# Editing a minibinder against acyl carrier protein

Target, acyl carrier protein: MSIDSTAPTPAPGPASDGFTLDDYVRFVNDEIGMPLAPEQVAADFDELPDWDSLYLLKLVTALEPAIGRKVPVGKVLEARSLKEIYELAVTG

Starting minibinder: MKEKLLRMIEEIMPDASPKAKRFLRRFRKYLLEEAPYFTERIFEIARRILAFMFRREARRAGLYHLLQ

In silico complex, binder last:
Amino acid sequence: MSIDSTAPTPAPGPASDGFTLDDYVRFVNDEIGMPLAPEQVAADFDELPDWDSLYLLKLVTALEPAIGRKVPVGKVLEARSLKEIYELAVTG
Amino acid sequence: MKEKLLRMIEEIMPDASPKAKRFLRRFRKYLLEEAPYFTERIFEIARRILAFMFRREARRAGLYHLLQ
């Protein structure tokens, strides 16, 4: 399995080891307290009954120390799914 | 930054819809309870969220300085 043996980015590399999408889903459930199944991560926010902008504040403020970098808030405000926020956070 | 955010909420509140008022009260409560633990960065993020969500209300009330 490419994930088990290597991702396209080497597993020992900092980016590959840092903060995966699976880590993010667990993070949202555990730290933010929003129930999130893995298949919901790409869902439009309109399909997430518990989502609101207070959760967005909680998410971004907890996420920045977890990944060790600033999140691009301007772009994040326009995101339509939790997956888009993750991609913006890990790519900058 | 806390004072700026609280002022922004107070300026928007009178013209906000009932649903928006409920949200603003929750947001203000969270700010007041957690402010001792907020960094300057966290206050900036909070300001950006409020400005984005309430840009229409702020424009109507002449609060353009809060959108920056």
């Amino acid at each position: 399995m490419s994930i088990d043996s290597t991702a396209p980015t080497p597993a020992p590399g900092p980016a590959s080891d840092g903060f995966t999408l699976d880590d993010y889903v667990r993070f949202v459930n555990d730290e933010i307290g929003m129930p999130l199944a893995p298949e919901q991560v790409a869902a439009d926010f309109d399909e997430l009954p518990d989502w609101d902008s207070l959760y967005l504040l909680k998410l971004v403020t907890a996420l920045e120390p977890a990944i060790g970098r600033k999140v691009p808030v301007g772009k994040v405000l326009e995101a339509r799914s939790l997956k888009e926020i993750y991609e913006l956070a890990v790519t900058g | 930054m806390k004072e700026k955010l609280l002022r922004m909420i107070e300026e928007i509140m009178p013209d906000a819809s009932p649903k928006a008022k409920r949200f603003l009260r929750r947001f203000r409560k969270y700010l007041l309870e957690e402010a001792p633990y907020f960094t300057e960065r966290i206050f900036e993020i909070a300001r950006r969220i409020l400005a984005f969500m309430f840009r229409r209300e702020a424009r109507r009330a002449g609060l353009y300085h809060l959108l920056q």

All structures and binding outcomes described here were computed, and none was measured.

## Mutant 1: F27L, Y30M, R48K

In binder helix 2, F27 rested on target L54 and L57, and Y30 on both leucines and K58. In helix 3, R48 touched target V73. The modeled complex suggested that F27L, Y30M and R48K together left binding about unchanged, so the starting design remained the incumbent, the best so far. L27 only grazed L57, M30 kept just L54, and K48 still met V73. The thinner helix 2 contacts did not explain the tie.

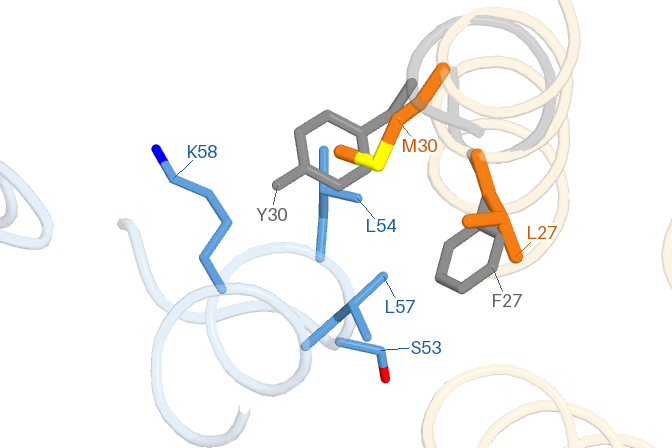
Y30M and F27L near target S53, L54, L57 and K58, with old side chains gray, new ones orange and target residues blue. These views use one predicted model apiece and draw its polar contacts as dashes; a bond that most other predictions lack is treated as absent in the text.

## Mutant 2: I42T

Binder I42, in helix 3, lay against target T61. With I42T introduced, the predicted verdict was essentially no change, and the edit was not kept. T42 still reached T61, suggesting that this contact tolerated a smaller, more polar side chain.

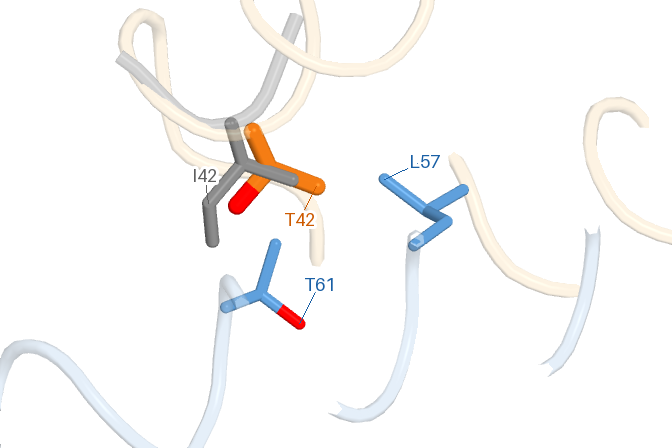
I42T beside target L57 and T61.

## Mutant 3: I49S

Binder I49, in helix 3, nestled against target L56 and L57. For the I49S mutant, predicted affinity declined sharply. No reliable binding pose emerged, probably because a small polar serine could not cover the two hydrophobic leucines.

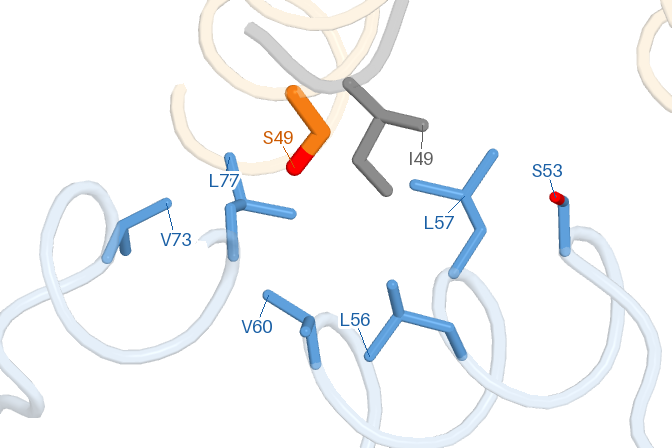
I49S near target L56, L57, V60 and V73.

## Mutant 4: R26L, R41P, A46Y

Binder R26, in helix 2, formed a salt bridge with target D52. In helix 3, R41 engaged target E64, K70 and V71, while A46 touched L57. Modeling suggested that R26L, R41P and A46Y greatly loosened binding relative to the incumbent. The binder could not be placed with certainty. Lost salt bridges, a helix distorted by proline or crowding by tyrosine could each have contributed.

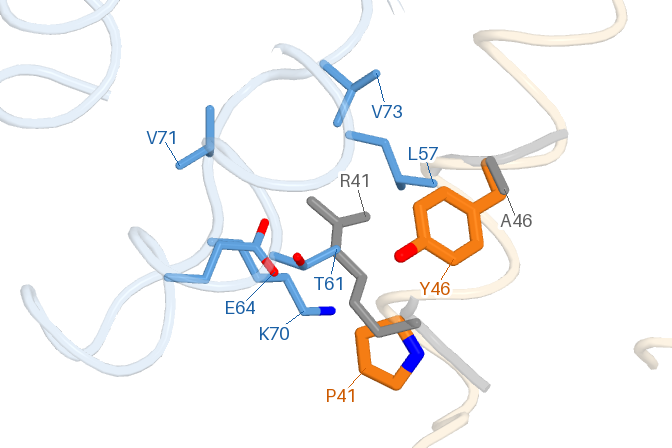
R41P and A46Y, laid onto the earlier design's pose, near target L57, E64, K70 and V71.

## Mutant 5: R41E

Binder R41 paired with target E64, leaned on K70 and hydrogen-bonded to the V71 backbone. With R41E introduced, the computed verdict was severe impairment. No dependable complex resulted. Glutamate likely repelled E64, and it could not replace arginine as a hydrogen-bond donor.

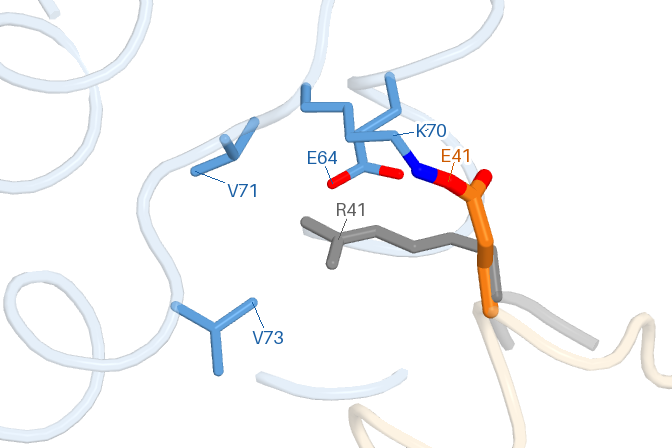
R41E beside target E64, K70 and V71.

## Mutant 6: F23Y, R48F, I49V

Binder F23, in helix 2, touched target S53 and L54, while R48 met V73 and I49 met L56 and L57. For the mutant carrying F23Y, R48F and I49V, predicted affinity declined. Y23 contacted target D52 and S53 and hydrogen-bonded to the L54 backbone, F48 kept V73, and V49 traded L56 for S53. The shorter valine may have underfilled its site, though the edits' effects could not be separated.

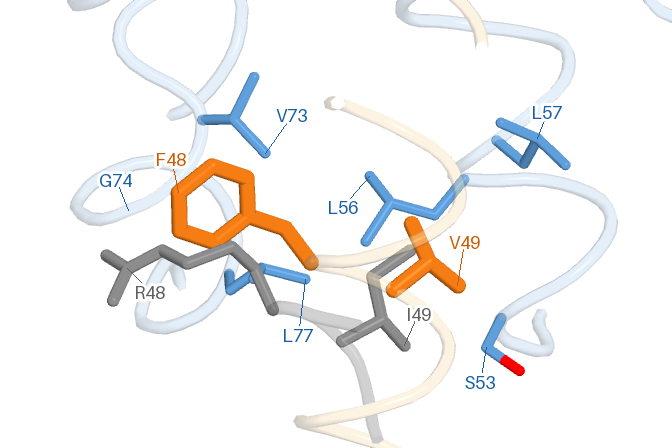
I49V and R48F near target S53, L56, L57 and V73.

## Mutant 7: F23Q

The ring of binder F23 lay over target S53 and L54. The modeled complex suggested that F23Q tightened binding, and this mutant became the incumbent. Q23 contacted target D52 instead, while binder F27 shifted from target L54 to S53 and binder I45 from target V73 to T61. A polar amide plausibly suited D52 and S53 better than a nonpolar ring.

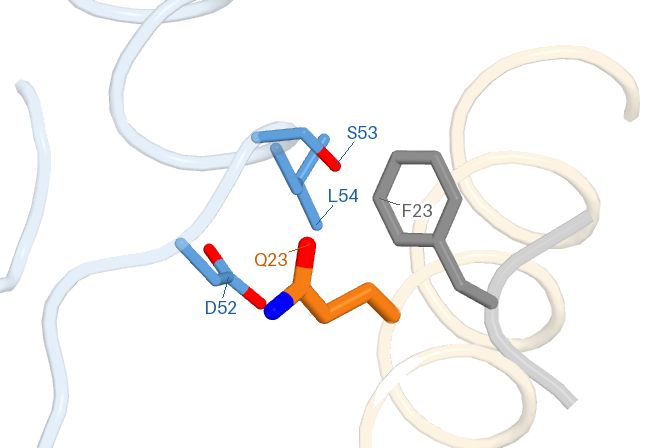
F23Q beside target D52, S53 and L54.

## Mutant 8: R48F

Binder R48 still rested on target V73. With R48F added to the incumbent, the predicted verdict was impairment. F48 also touched V73, so the contacts offered no clear explanation.

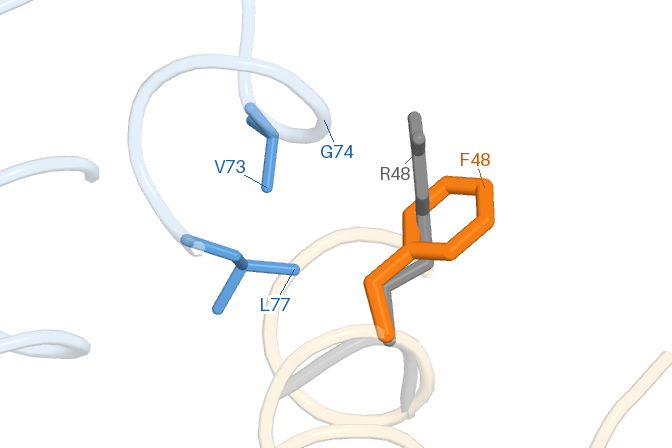
R48F near target V73, G74 and L77.

## Mutant 9: R41F

Binder R41 held target E64 by a salt bridge, touched K70 and hydrogen-bonded to the V71 backbone. For the R41F mutant, computed affinity fell steeply. The binding pose was left uncertain. Phenylalanine could make neither polar bond, suggesting that bulk alone was not enough here.

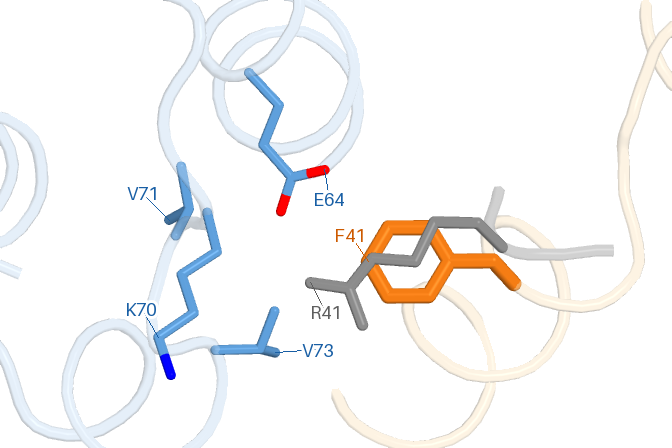
R41F beside target E64, K70 and V71.

## Mutant 10: I49R

In the incumbent, I49 touched target S53, L56 and L57. Modeling suggested that I49R loosened binding greatly. No trustworthy arrangement was found, likely because a long, charged side chain fitted poorly against the leucines.

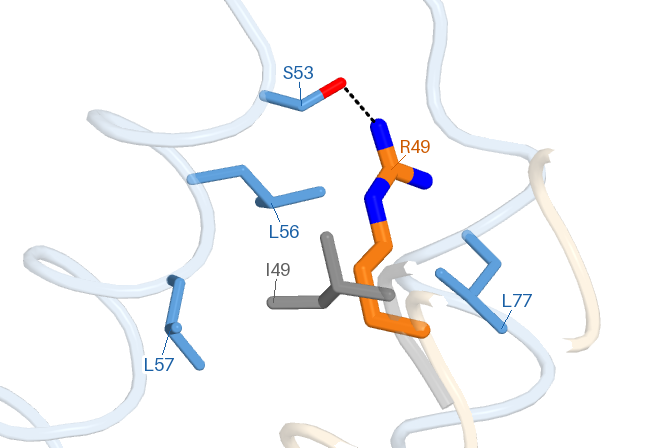
I49R among target S53, L56, L57 and L77.

## Mutant 11: R48P

Binder R48 reached target V73 from within helix 3. With R48P introduced, the modeled verdict was weaker binding. P48 kept V73 and binder I45 regained it, but binder F52 lost a contact with target E78. Proline lacks the backbone NH that helices use for hydrogen bonding, and it may have bent this segment.

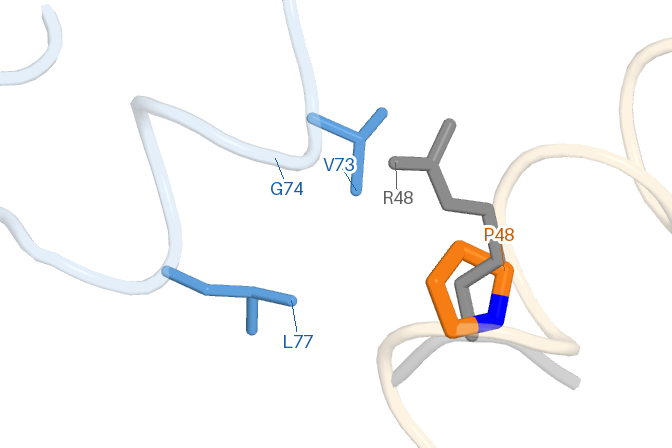
R48P near target V73, G74 and L77.

## Mutant 12: F27L, E34L, R48A

Binder F27 touched target S53 and L57, and R48 touched V73. Binder E34, in helix 2, had no stable partner on the target. For the mutant carrying F27L, E34L and R48A, predicted affinity improved greatly, and all three edits joined F23Q in the incumbent.

L27 settled on target S53 and L54, L34 still lacked a stable target contact, and A48 only brushed V73 and L77. Binder Q23 gained hydrogen bonds to the side chain and backbone of target S53, while binder I49 lost S53 and F52 lost E78. Smaller side chains may have let helix 2 seat better, but no single edit could be credited.

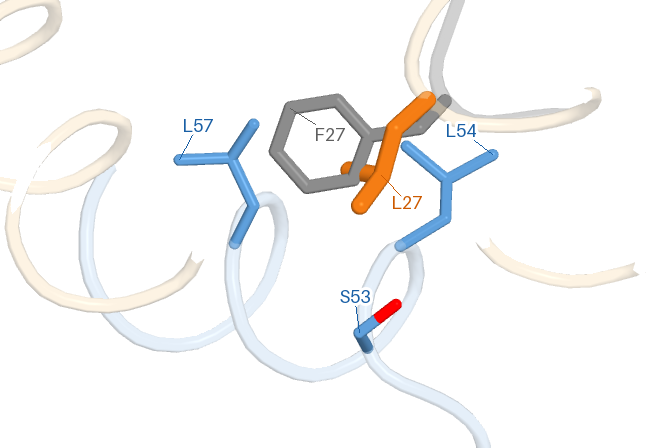
F27L beside target S53, L54 and L57.

## Mutant 13: R26Y, I49Q, M53T

Binder R26 paired with target D52 and touched L54. In helix 3, I49 covered target L56 and L57, and M53 met target S53. Modeling suggested that R26Y, I49Q and M53T left binding far looser than the incumbent's. No convincing pose emerged. As with serine and arginine, a polar residue at binder position 49 was a likely cause, perhaps compounded by removing the charge at 26.

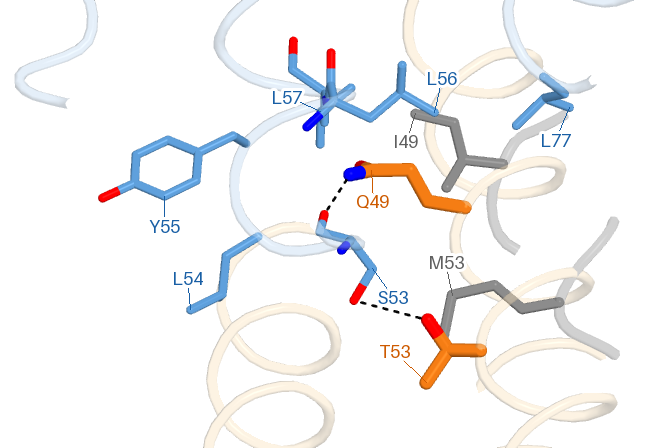
I49Q and M53T near target S53, L56, L57 and L77.

## Mutant 14: I49R

In this incumbent, I49 lay against target L56 and L57. With I49R introduced, the predicted verdict was again severe impairment. This time a pose was obtained: R49 hydrogen-bonded to target S53 and touched L56 and L77 but left L57, and binder R41 lost target K70. The new bond apparently could not offset placing a charge in a hydrophobic site.

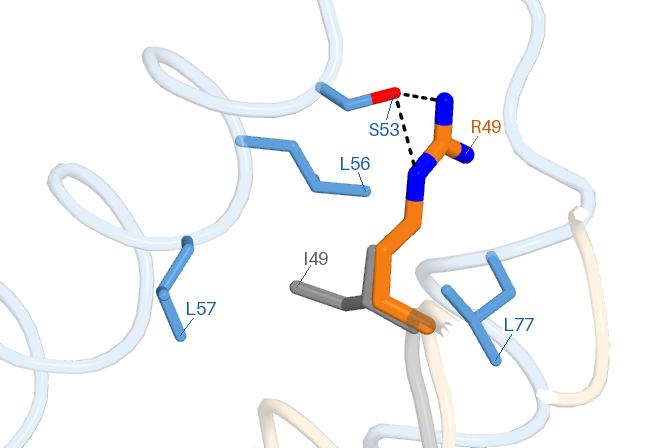
I49R beside target S53, L56, L57 and L77.

## Mutant 15: R26P, Y30F, M53R

Binder R26 engaged target D52 and L54, Y30 spanned L54, L57 and K58, and binder M53 touched target S53. For the mutant carrying R26P, Y30F and M53R, computed affinity dropped sharply. P26 kept only L54, F30 lost K58, R53 hardly reached S53, and binder L27 lost S53. The missing salt bridge and a proline within helix 2 were plausible contributors.

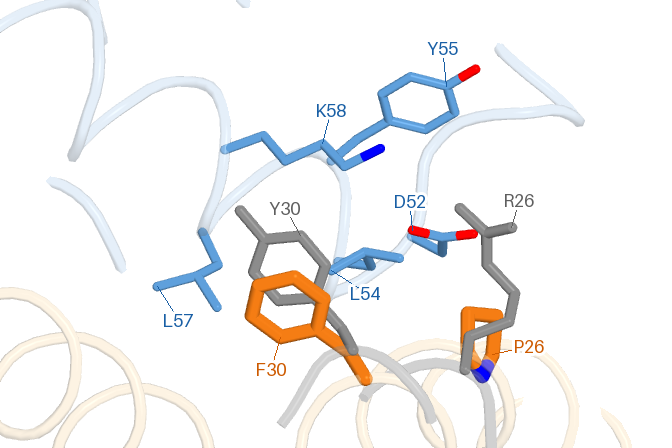
Y30F and R26P near target D52, L54, L57 and K58.

## Mutant 16: Y30M

Binder Y30 lay across target L54, L57 and K58. The modeled complex suggested that Y30M loosened binding greatly. M30 kept both leucines but lost K58, and binder L27 lost target S53. Tyrosine's broad ring and reach may have steadied helix 2. Mutant 1 had carried the same edit with no net predicted cost, so its effect seemed to depend on the surrounding sequence.

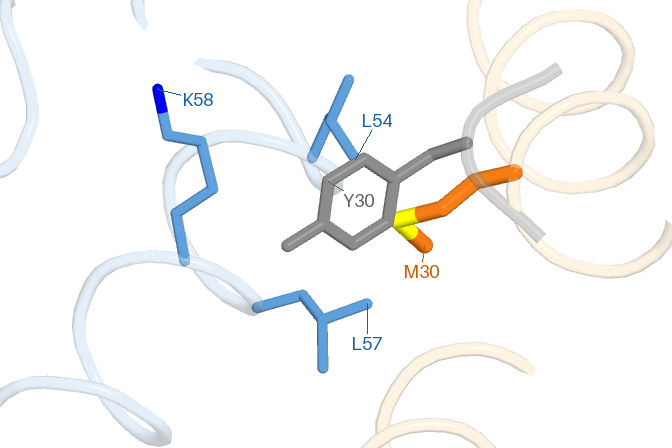
Y30M beside target L54, L57 and K58.

## Mutant 17: R26H, Y30F, A46L

Binder R26 contacted target D52 and L54, Y30 covered L54, L57 and K58, and A46 sat against L57. With R26H, Y30F and A46L introduced, the predicted verdict was a large impairment. H26 only skimmed D52 and L54, F30 again lost K58, and L46 kept L57. The lost salt bridge and hydroxyl may both have mattered, as may the extra bulk at 46.

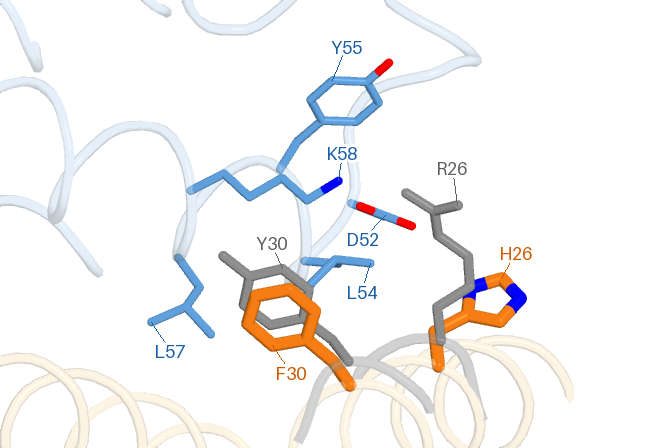
Y30F and R26H near target D52, L54, L57 and K58.

## Mutant 18: R26M

Binder R26 formed a salt bridge with target D52 and rested on L54. For the R26M mutant, predicted affinity declined. M26 preserved the L54 contact without the salt bridge, and binder Q23 lost its hydrogen bond to the target S53 backbone. Because methionine kept the packing, this single edit pointed to the value of arginine's charged tip.

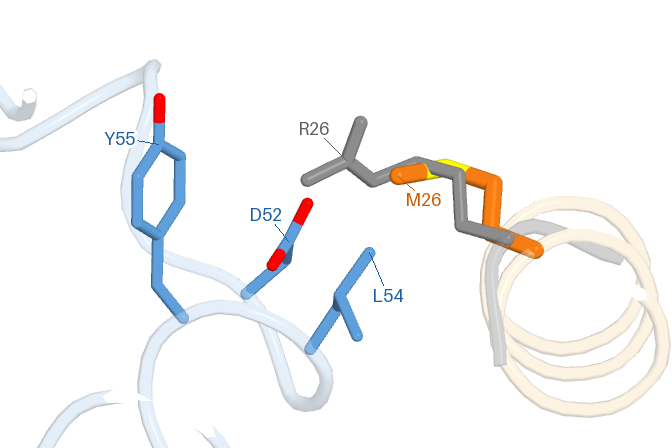
R26M beside target D52, L54 and Y55.

## Mutant 19: A46G

The methyl group of binder A46 touched target L57. The modeled complex suggested that A46G loosened binding relative to the incumbent. G46 scarcely reached L57, and glycine's flexibility may also have weakened helix 3.

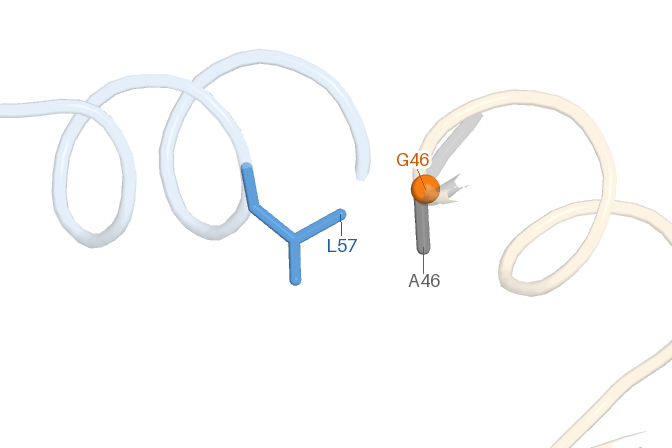
A46G beside target L57.

## The final design: F23Q, F27L, E34L, R48A

Mutant 12 was the best overall. Its interface was modeled with confidence, and its predicted binding was far better than the starting design's.

Final sequence: MKEKLLRMIEEIMPDASPKAKRQLRRLRKYLLELAPYFTERIFEIARAILAFMFRREARRAGLYHLLQ

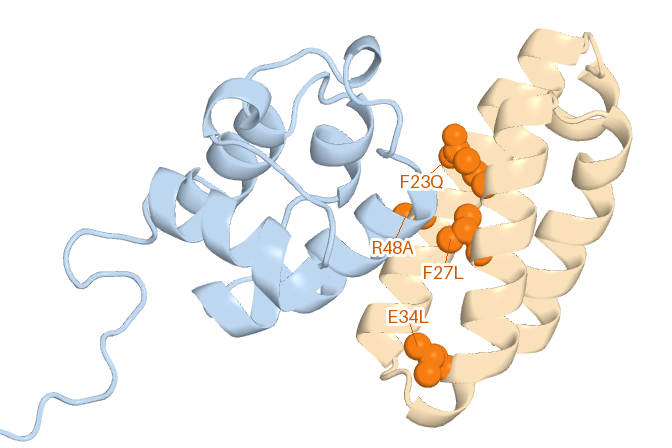
The whole final complex, with the target pale blue, the binder pale orange and side chains that differ from the start as orange spheres.

## What the predictions favored

In binder helix 3, the predictions favored arginine at 41, pairing with target E64 and the V71 backbone, and hydrophobic isoleucine at 49, against target L56 and L57. Every single edit at either position carried a large predicted cost. Alanine suited 46, against target L57. Binder I45 and F52 extended the hydrophobic contact to target V60, V73 and L77, but were never varied. Position 42 tolerated threonine, and 48 accepted lysine or alanine alongside other edits.

In binder helix 2, the predictions favored polar glutamine at 23 and positively charged arginine at 26, facing target D52 and S53. Tyrosine at 30 spanned target L54, L57 and K58 and mattered greatly in the final sequence. Leucines at 27 and 34 belonged to the best combination but were never tested alone.

The predictions argued against polar or charged residues at binder position 49, giving up either salt bridge, glycine at 46, and phenylalanine or proline at 48.